Designing a small binder for a ribosome hibernation promoting factor

The site on this ribosome hibernation promoting factor, from an Aerophobetes bacterium, posed a double chemical problem. Its exposed strand edges offered backbone groups in need of hydrogen-bond partners, while the neighbouring sheet face was largely hydrophobic, with charged residues at its rim. All structures and changes in binding described here were computed, and none was measured in the lab.

Target sequence: MMKIEVSGIHVPIQEEVDKHIRKKVEKLTKYLDRIVSAKVILKMQRETYITEINVLGNRTSIHGEGTSEDLHVSIDRAVDKVRRQVRKVKEKLKSHKHRARLAEERMSFKDESLPGARSEVIHITRQIAKPMNLDEATMQLDLSRDKFLVFVNAATEQVNVIYKMTSGGYGLIEPQL

Starting binder: GEEEEEEFPLSEEDMKDFEELLKNPGENDPEVIERIFQLLIKMALALGYQSISANTDDPKEILKLLKKLWEEMQEENQ

The predicted pose of the binder on its target:
Amino acid sequence: MMKIEVSGIHVPIQEEVDKHIRKKVEKLTKYLDRIVSAKVILKMQRETYITEINVLGNRTSIHGEGTSEDLHVSIDRAVDKVRRQVRKVKEKLKSHKHRARLAEERMSFKDESLPGARSEVIHITRQIAKPMNLDEATMQLDLSRDKFLVFVNAATEQVNVIYKMTSGGYGLIEPQL
Amino acid sequence: GEEEEEEFPLSEEDMKDFEELLKNPGENDPEVIERIFQLLIKMALALGYQSISANTDDPKEILKLLKKLWEEMQEENQ
């Protein structure tokens, strides 16, 4: 059971809307193991509803936003975007693990990015970041003994942190605005 | 298109959070871990878009990393 916080900015949160949101967000927990909380913000600007959803798990932070002239549609769009992000991250992590294992079995993948350090000592690699997408960042994290990686996300041009969750899987942290 | 202000890599709120975390580093709360990583992002930006990795998920060790980075930021501002 996770905490779900629903708040409105110029939008009254009626019981039906509250139940609808909680049901949709609860289903997202099936894709992210051990979600701790979800924060949903409903806003109205002029005649447009904006629903923002921030899902926090054990080191996972995913944000989705939906916009519509219909409140329920804005909620559904936000949920769908979060769901897509969750599934995308989860499938990439699974596919990346599978692909990396297969590469090791058939031929040595040309992966010189591993520092080779045995993980007993805290080792810090610092260099000017080369942008990489989530697949590349996840692969680097999987192939190393590191528990987190600060990198420049090529898709957003923002610094992100990707990290291994204690429950298994990966979390992504994006800069707050 | 306005001229950007001097961007502090850490806000006053961030610095208060950092100091509090240094005093009480032993919690494994999800909020604490996320806050630590948010600070790490800001410090990496301030130090020139650093790619940083480490072989620990222990908040105490990550806070040592943050402390080291913060000290480097202070030396650059001398």

The binder had 78 residues, so any higher residue number belongs to the target. In the starting model, its strand paired with target backbone on both sides, around Thr125 and Gln127 and around Lys147 and Val150. Its second helix lay across Phe148, Val159, Val161 and Ile173, and its third reached Ile122, Ile124 and Arg126. This design was the first running best.

1. With tyrosine 49 changed to valine and isoleucine 52 to glutamine, the modelled binder bound less favorably than the running best. Tyr49 had touched the target's Val159, and Ile52 had rested on Val150 while pairing with its backbone. The mutant had no reliable placement. A polar amide may have suited the surface around Val150 poorly, but the two changes could not be separated.

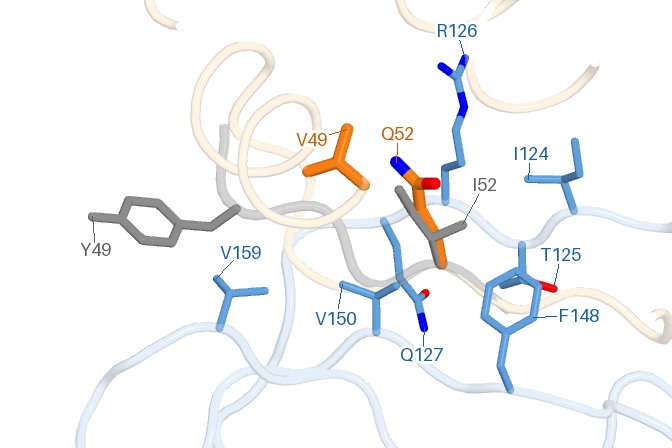
Tyrosine 49 to valine and isoleucine 52 to glutamine near the target's Phe148, Val150 and Val159, with old side chains gray, new ones orange and target residues blue. These views use one predicted model apiece and draw its polar contacts as dashes; the text goes by what most predictions agree on, which may be fewer bonds.

2. The mutant carrying leucine 40 to lysine and tyrosine 49 to leucine was predicted to perform far worse than the running best. Leu40, on the second helix, had sat against the target's Phe148 and Val150, and no convincing complex emerged without it and Tyr49. Burying a charge there would probably be costly, although the loop change may also have contributed.

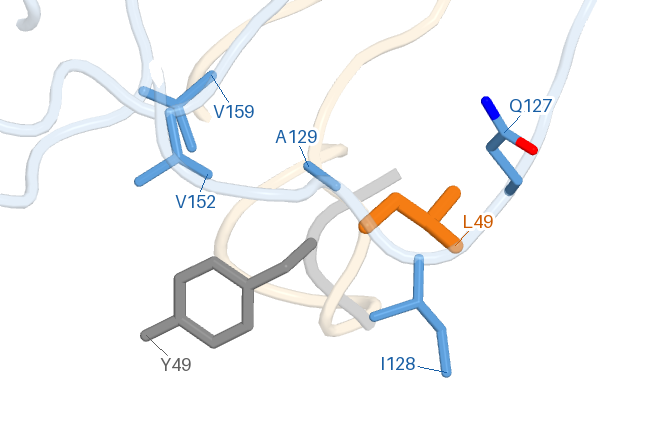
Tyrosine 49 to leucine beside the target's Ala129, Val152 and Val159.

3. Glutamine 38 to tyrosine, together with serine 51 to tryptophan, gave weaker predicted binding than the running best. Gln38 had hydrogen-bonded to the target's backbone at Glu174 and Gln176, and Ser51 to that of Val150. The mutant's position was too uncertain to read new contacts. The large indole may have crowded the paired strands, though neither change was tested alone.

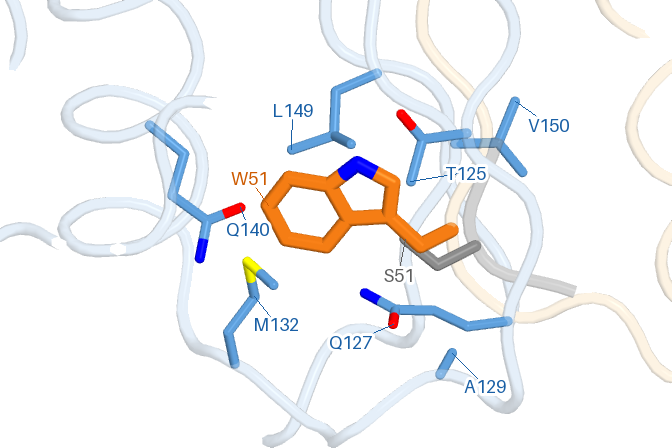
Serine 51 to tryptophan among the target's Gln127, Ala129, Leu149 and Val150.

4. Changing only serine 51 to glutamine raised the predicted affinity. The backbone pairing with the target's Gln127 survived. Serine's hydrogen bond to Val150 disappeared, but glutamine lay against Gln127 and Leu149 as well as Ala129. A longer, flexible side chain apparently covered this surface better while keeping a polar tip. This mutant became the running best.

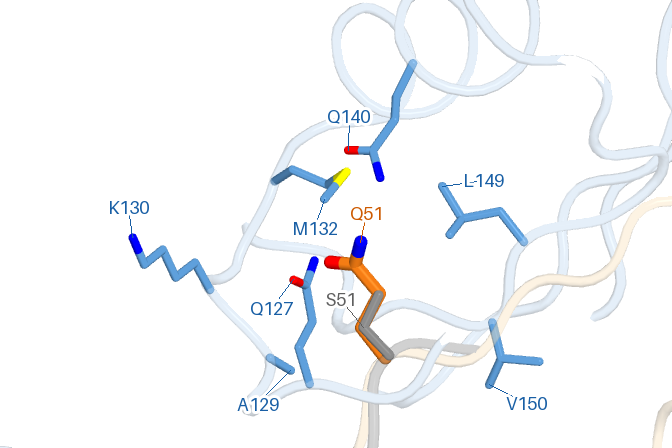
Serine 51 to glutamine near the target's Gln127, Ala129 and Leu149.

5. In the computed complex, tyrosine 49 to proline with glutamine 50 to glutamate bound more favorably than the running best. Pro49 kept the backbone hydrogen bond to the target's Ala129 and the contact with Val152, and exchanged packing on Val159 for packing on Ala129. Gln50 had only grazed the target, whereas Glu50 formed a salt bridge with Arg126. The binder also shifted. A stiffer loop and the new charge pair could each have helped, and both changes were carried forward.

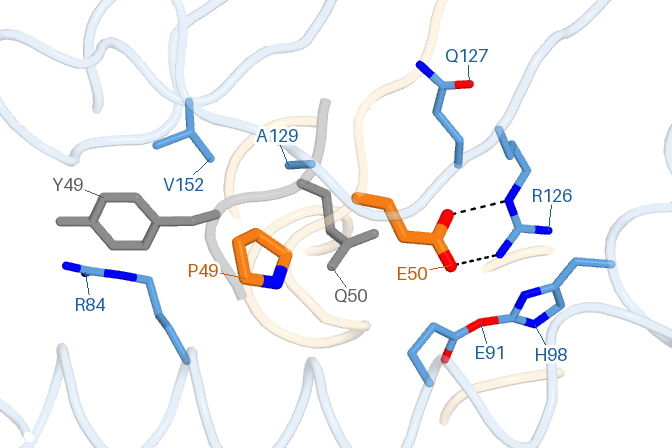
Tyrosine 49 to proline and glutamine 50 to glutamate, with the target's Arg126, Ala129 and Val152.

6. The form with glutamine 38 to tyrosine and glutamate 76 to leucine outperformed the running best in the prediction. Tyr38 gave up glutamine's hydrogen bonds and its contact with Ile173, lying instead on the target's Pro175 and Gln176. Position 76 made no lasting contact either way, and the binder's Gln51 stopped packing on Gln127. An aromatic ring against proline is a plausible gain, but an indirect effect of Leu76 could not be excluded. Both were kept, and the result pointed to tryptophan as the likelier problem in the third mutant.

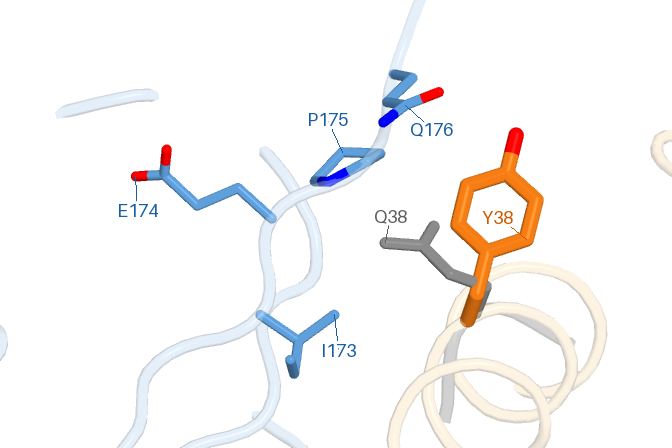
Glutamine 38 to tyrosine beside the target's Pro175 and Gln176.

7. Glycine 1 to serine was about equivalent to the running best in predicted binding. Neither residue at this end of the binder engaged the target consistently, so little effect was to be expected. Glycine stayed.

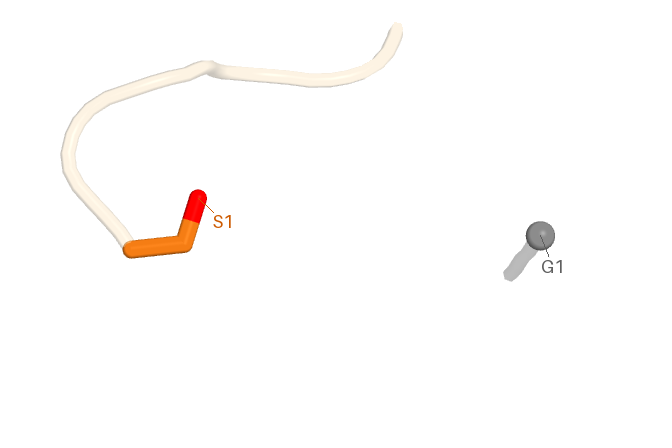
Glycine 1 to serine, with no target residue close enough to be drawn.

8. Phenylalanine 37 to methionine, combined with asparagine 55 to aspartate, lowered the computed affinity. Met37 retained the target's Phe148 and Ile173 but no longer reached Val161 or Tyr163. Asp55 lost a hydrogen bond to the Val121 backbone and gained one to the His123 side chain. The binder's Glu34, Tyr38 and Ile41 each lost a contact, while its Gln51 and Lys64 gained one. Looser packing of the second helix was a reasonable suspect, but the pair was not adopted and left the cause open.

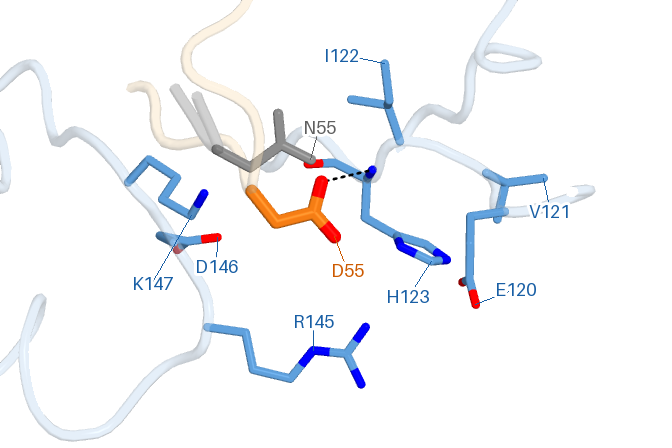
Asparagine 55 to aspartate near the target's Val121, Ile122 and His123.

9. When isoleucine 52 became tyrosine and leucine 69 became aspartate, the modelled binding was far less favorable than that of the running best. Both original residues had leaned on the target's Arg126, and Ile52 also on Val150. The mutant could not be placed with confidence. Tyrosine may have been too bulky, or aspartate a poor substitute for leucine against the arginine's aliphatic stem, despite its complementary charge.

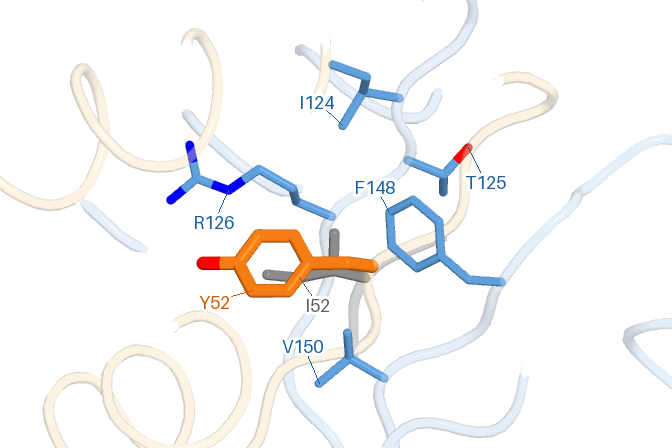
Isoleucine 52 to tyrosine near the target's Ile124, Arg126 and Val150.

10. The isoleucine 41 to glutamine mutant was predicted to do far worse than the running best. Ile41 had faced the target's Val159, Val161 and Ile173. Gln41 still touched these and hydrogen-bonded to the Val159 backbone, but the binder moved, and its Pro49 lost both backbone pairing and packing with Ala129. Accommodating a polar amide in this hydrophobic patch seems to have disturbed the wider interface.

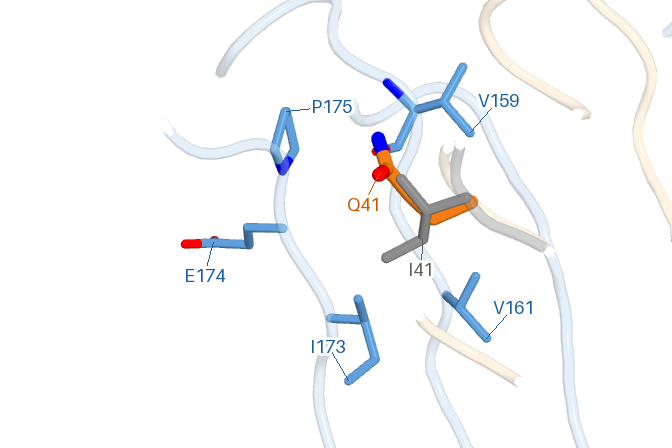
Isoleucine 41 to glutamine among the target's Val159, Val161 and Ile173.

11. Phenylalanine 37 to methionine with glutamine 51 to isoleucine came out far weaker than the running best in the calculation. Phe37 had covered the target's sheet face and Gln51 had lain on Ala129 and Leu149, but the mutant found no dependable binding position. Since Met37 had previously allowed one, suspicion fell on Ile51, whose branching near the backbone may have fitted badly.

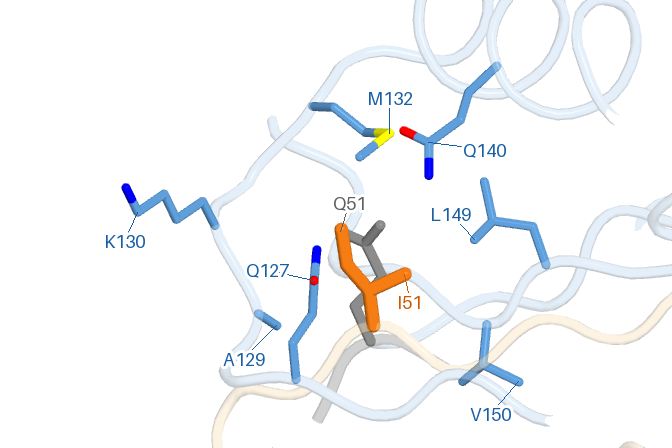
Glutamine 51 to isoleucine near the target's Gln127, Ala129 and Leu149.

12. Glycine 1 to serine plus phenylalanine 37 to methionine reduced the expected affinity. Ser1 again stayed clear of the target, and Met37 again missed Val161 and Tyr163, while the binder's Glu34 and Ile41 lost contacts with Ile173 and Glu174, respectively. Because serine alone had been about neutral, methionine was the probable cause. The broad ring evidently covered this patch better than a flexible chain.

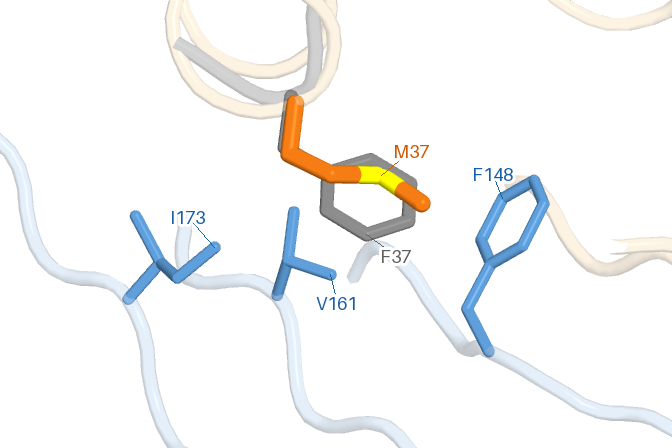
Phenylalanine 37 to methionine against the target's Phe148, Val161 and Ile173.

13. With asparagine 55 changed to tyrosine and isoleucine 62 to threonine, the modelled complex was far less favorable than with the running best. Asn55 had hydrogen-bonded to the target's backbone at Val121 and His123, and Ile62, on the third helix, had touched Phe148. No trustworthy arrangement remained. Either losing the compact amide or making the Phe148 contact smaller and more polar could have been responsible.

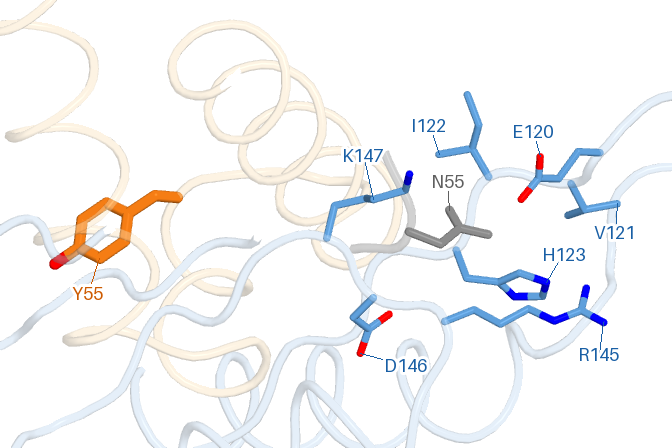
Asparagine 55 to tyrosine beside the target's Val121, Ile122 and His123.

14. The isoleucine 41 to alanine form performed about on a par with the running best in the prediction. Ala41 touched only the target's Pro175, giving up Val159, Val161 and Ile173, and the binder's Tyr38 lost Gln176. The contacts did not explain why this cost so little. Set beside glutamine, the result suggested that this position tolerated lost bulk better than added polarity. Isoleucine was retained.

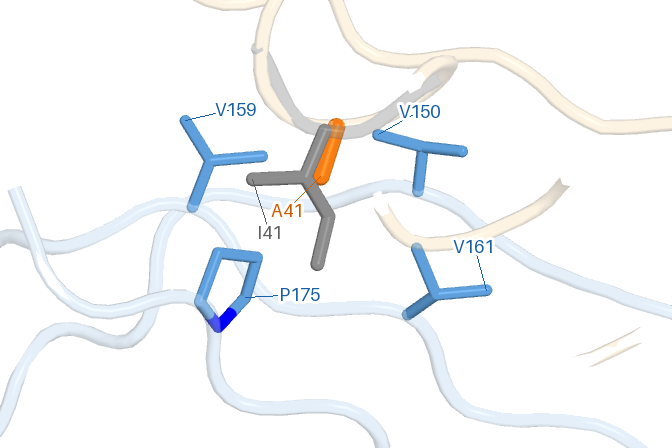
Isoleucine 41 to alanine near the target's Val159, Val161 and Pro175.

15. Leucine 40 to asparagine gave far weaker predicted binding than the running best. Leucine had packed against the target's Phe148 and Val150, and with asparagine the complex could not be modelled convincingly. This single change suggested that the spot needed a nonpolar side chain, consistent with the earlier mutant containing Lys40.

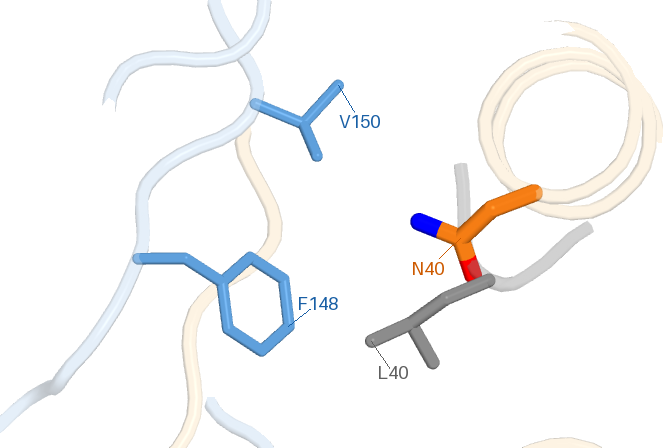
Leucine 40 to asparagine beside the target's Phe148 and Val150.

The best design overall was the sixth mutant, which carried Tyr38, Pro49, Glu50, Gln51 and Leu76. It had a confidently modelled interface and was predicted to bind far better than the starting design.

Final binder: GEEEEEEFPLSEEDMKDFEELLKNPGENDPEVIERIFYLLIKMALALGPEQISANTDDPKEILKLLKKLWEEMQELNQ

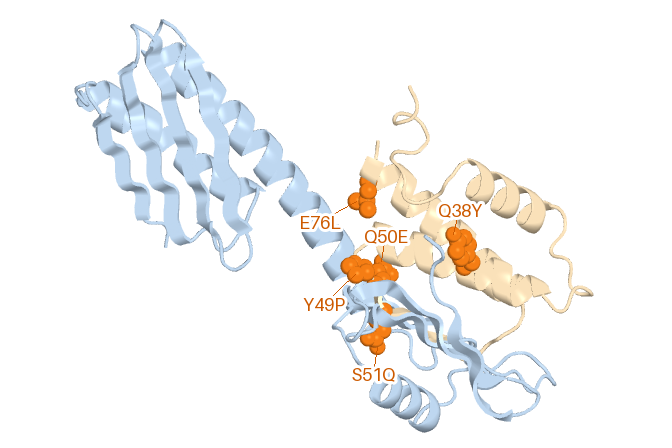
The whole final complex, with the target pale blue, the binder pale orange and side chains that differ from the start as orange spheres.

For this target, the predictions favored a strand paired on both sides, backed by a helix presenting nonpolar side chains to the sheet. On that helix they preferred phenylalanine to methionine at binder position 37, leucine at 40 against the target's Phe148 and Val150, and isoleucine or alanine at 41. Polar residues at 40 and 41 were the clearest things to avoid.

Along the strand, the models favored glutamine at 51, over the target's Ala129 and Leu149, while tryptophan and isoleucine there appeared only in poorer mutants. Proline at 49, glutamate at 50 facing Arg126, and tyrosine at 38 on Pro175 were favored as parts of paired changes. On similarly shared evidence, the predictions supported keeping aliphatic residues at binder positions 52, 62 and 69, and a compact hydrogen-bonding asparagine at 55 beside the target's backbone.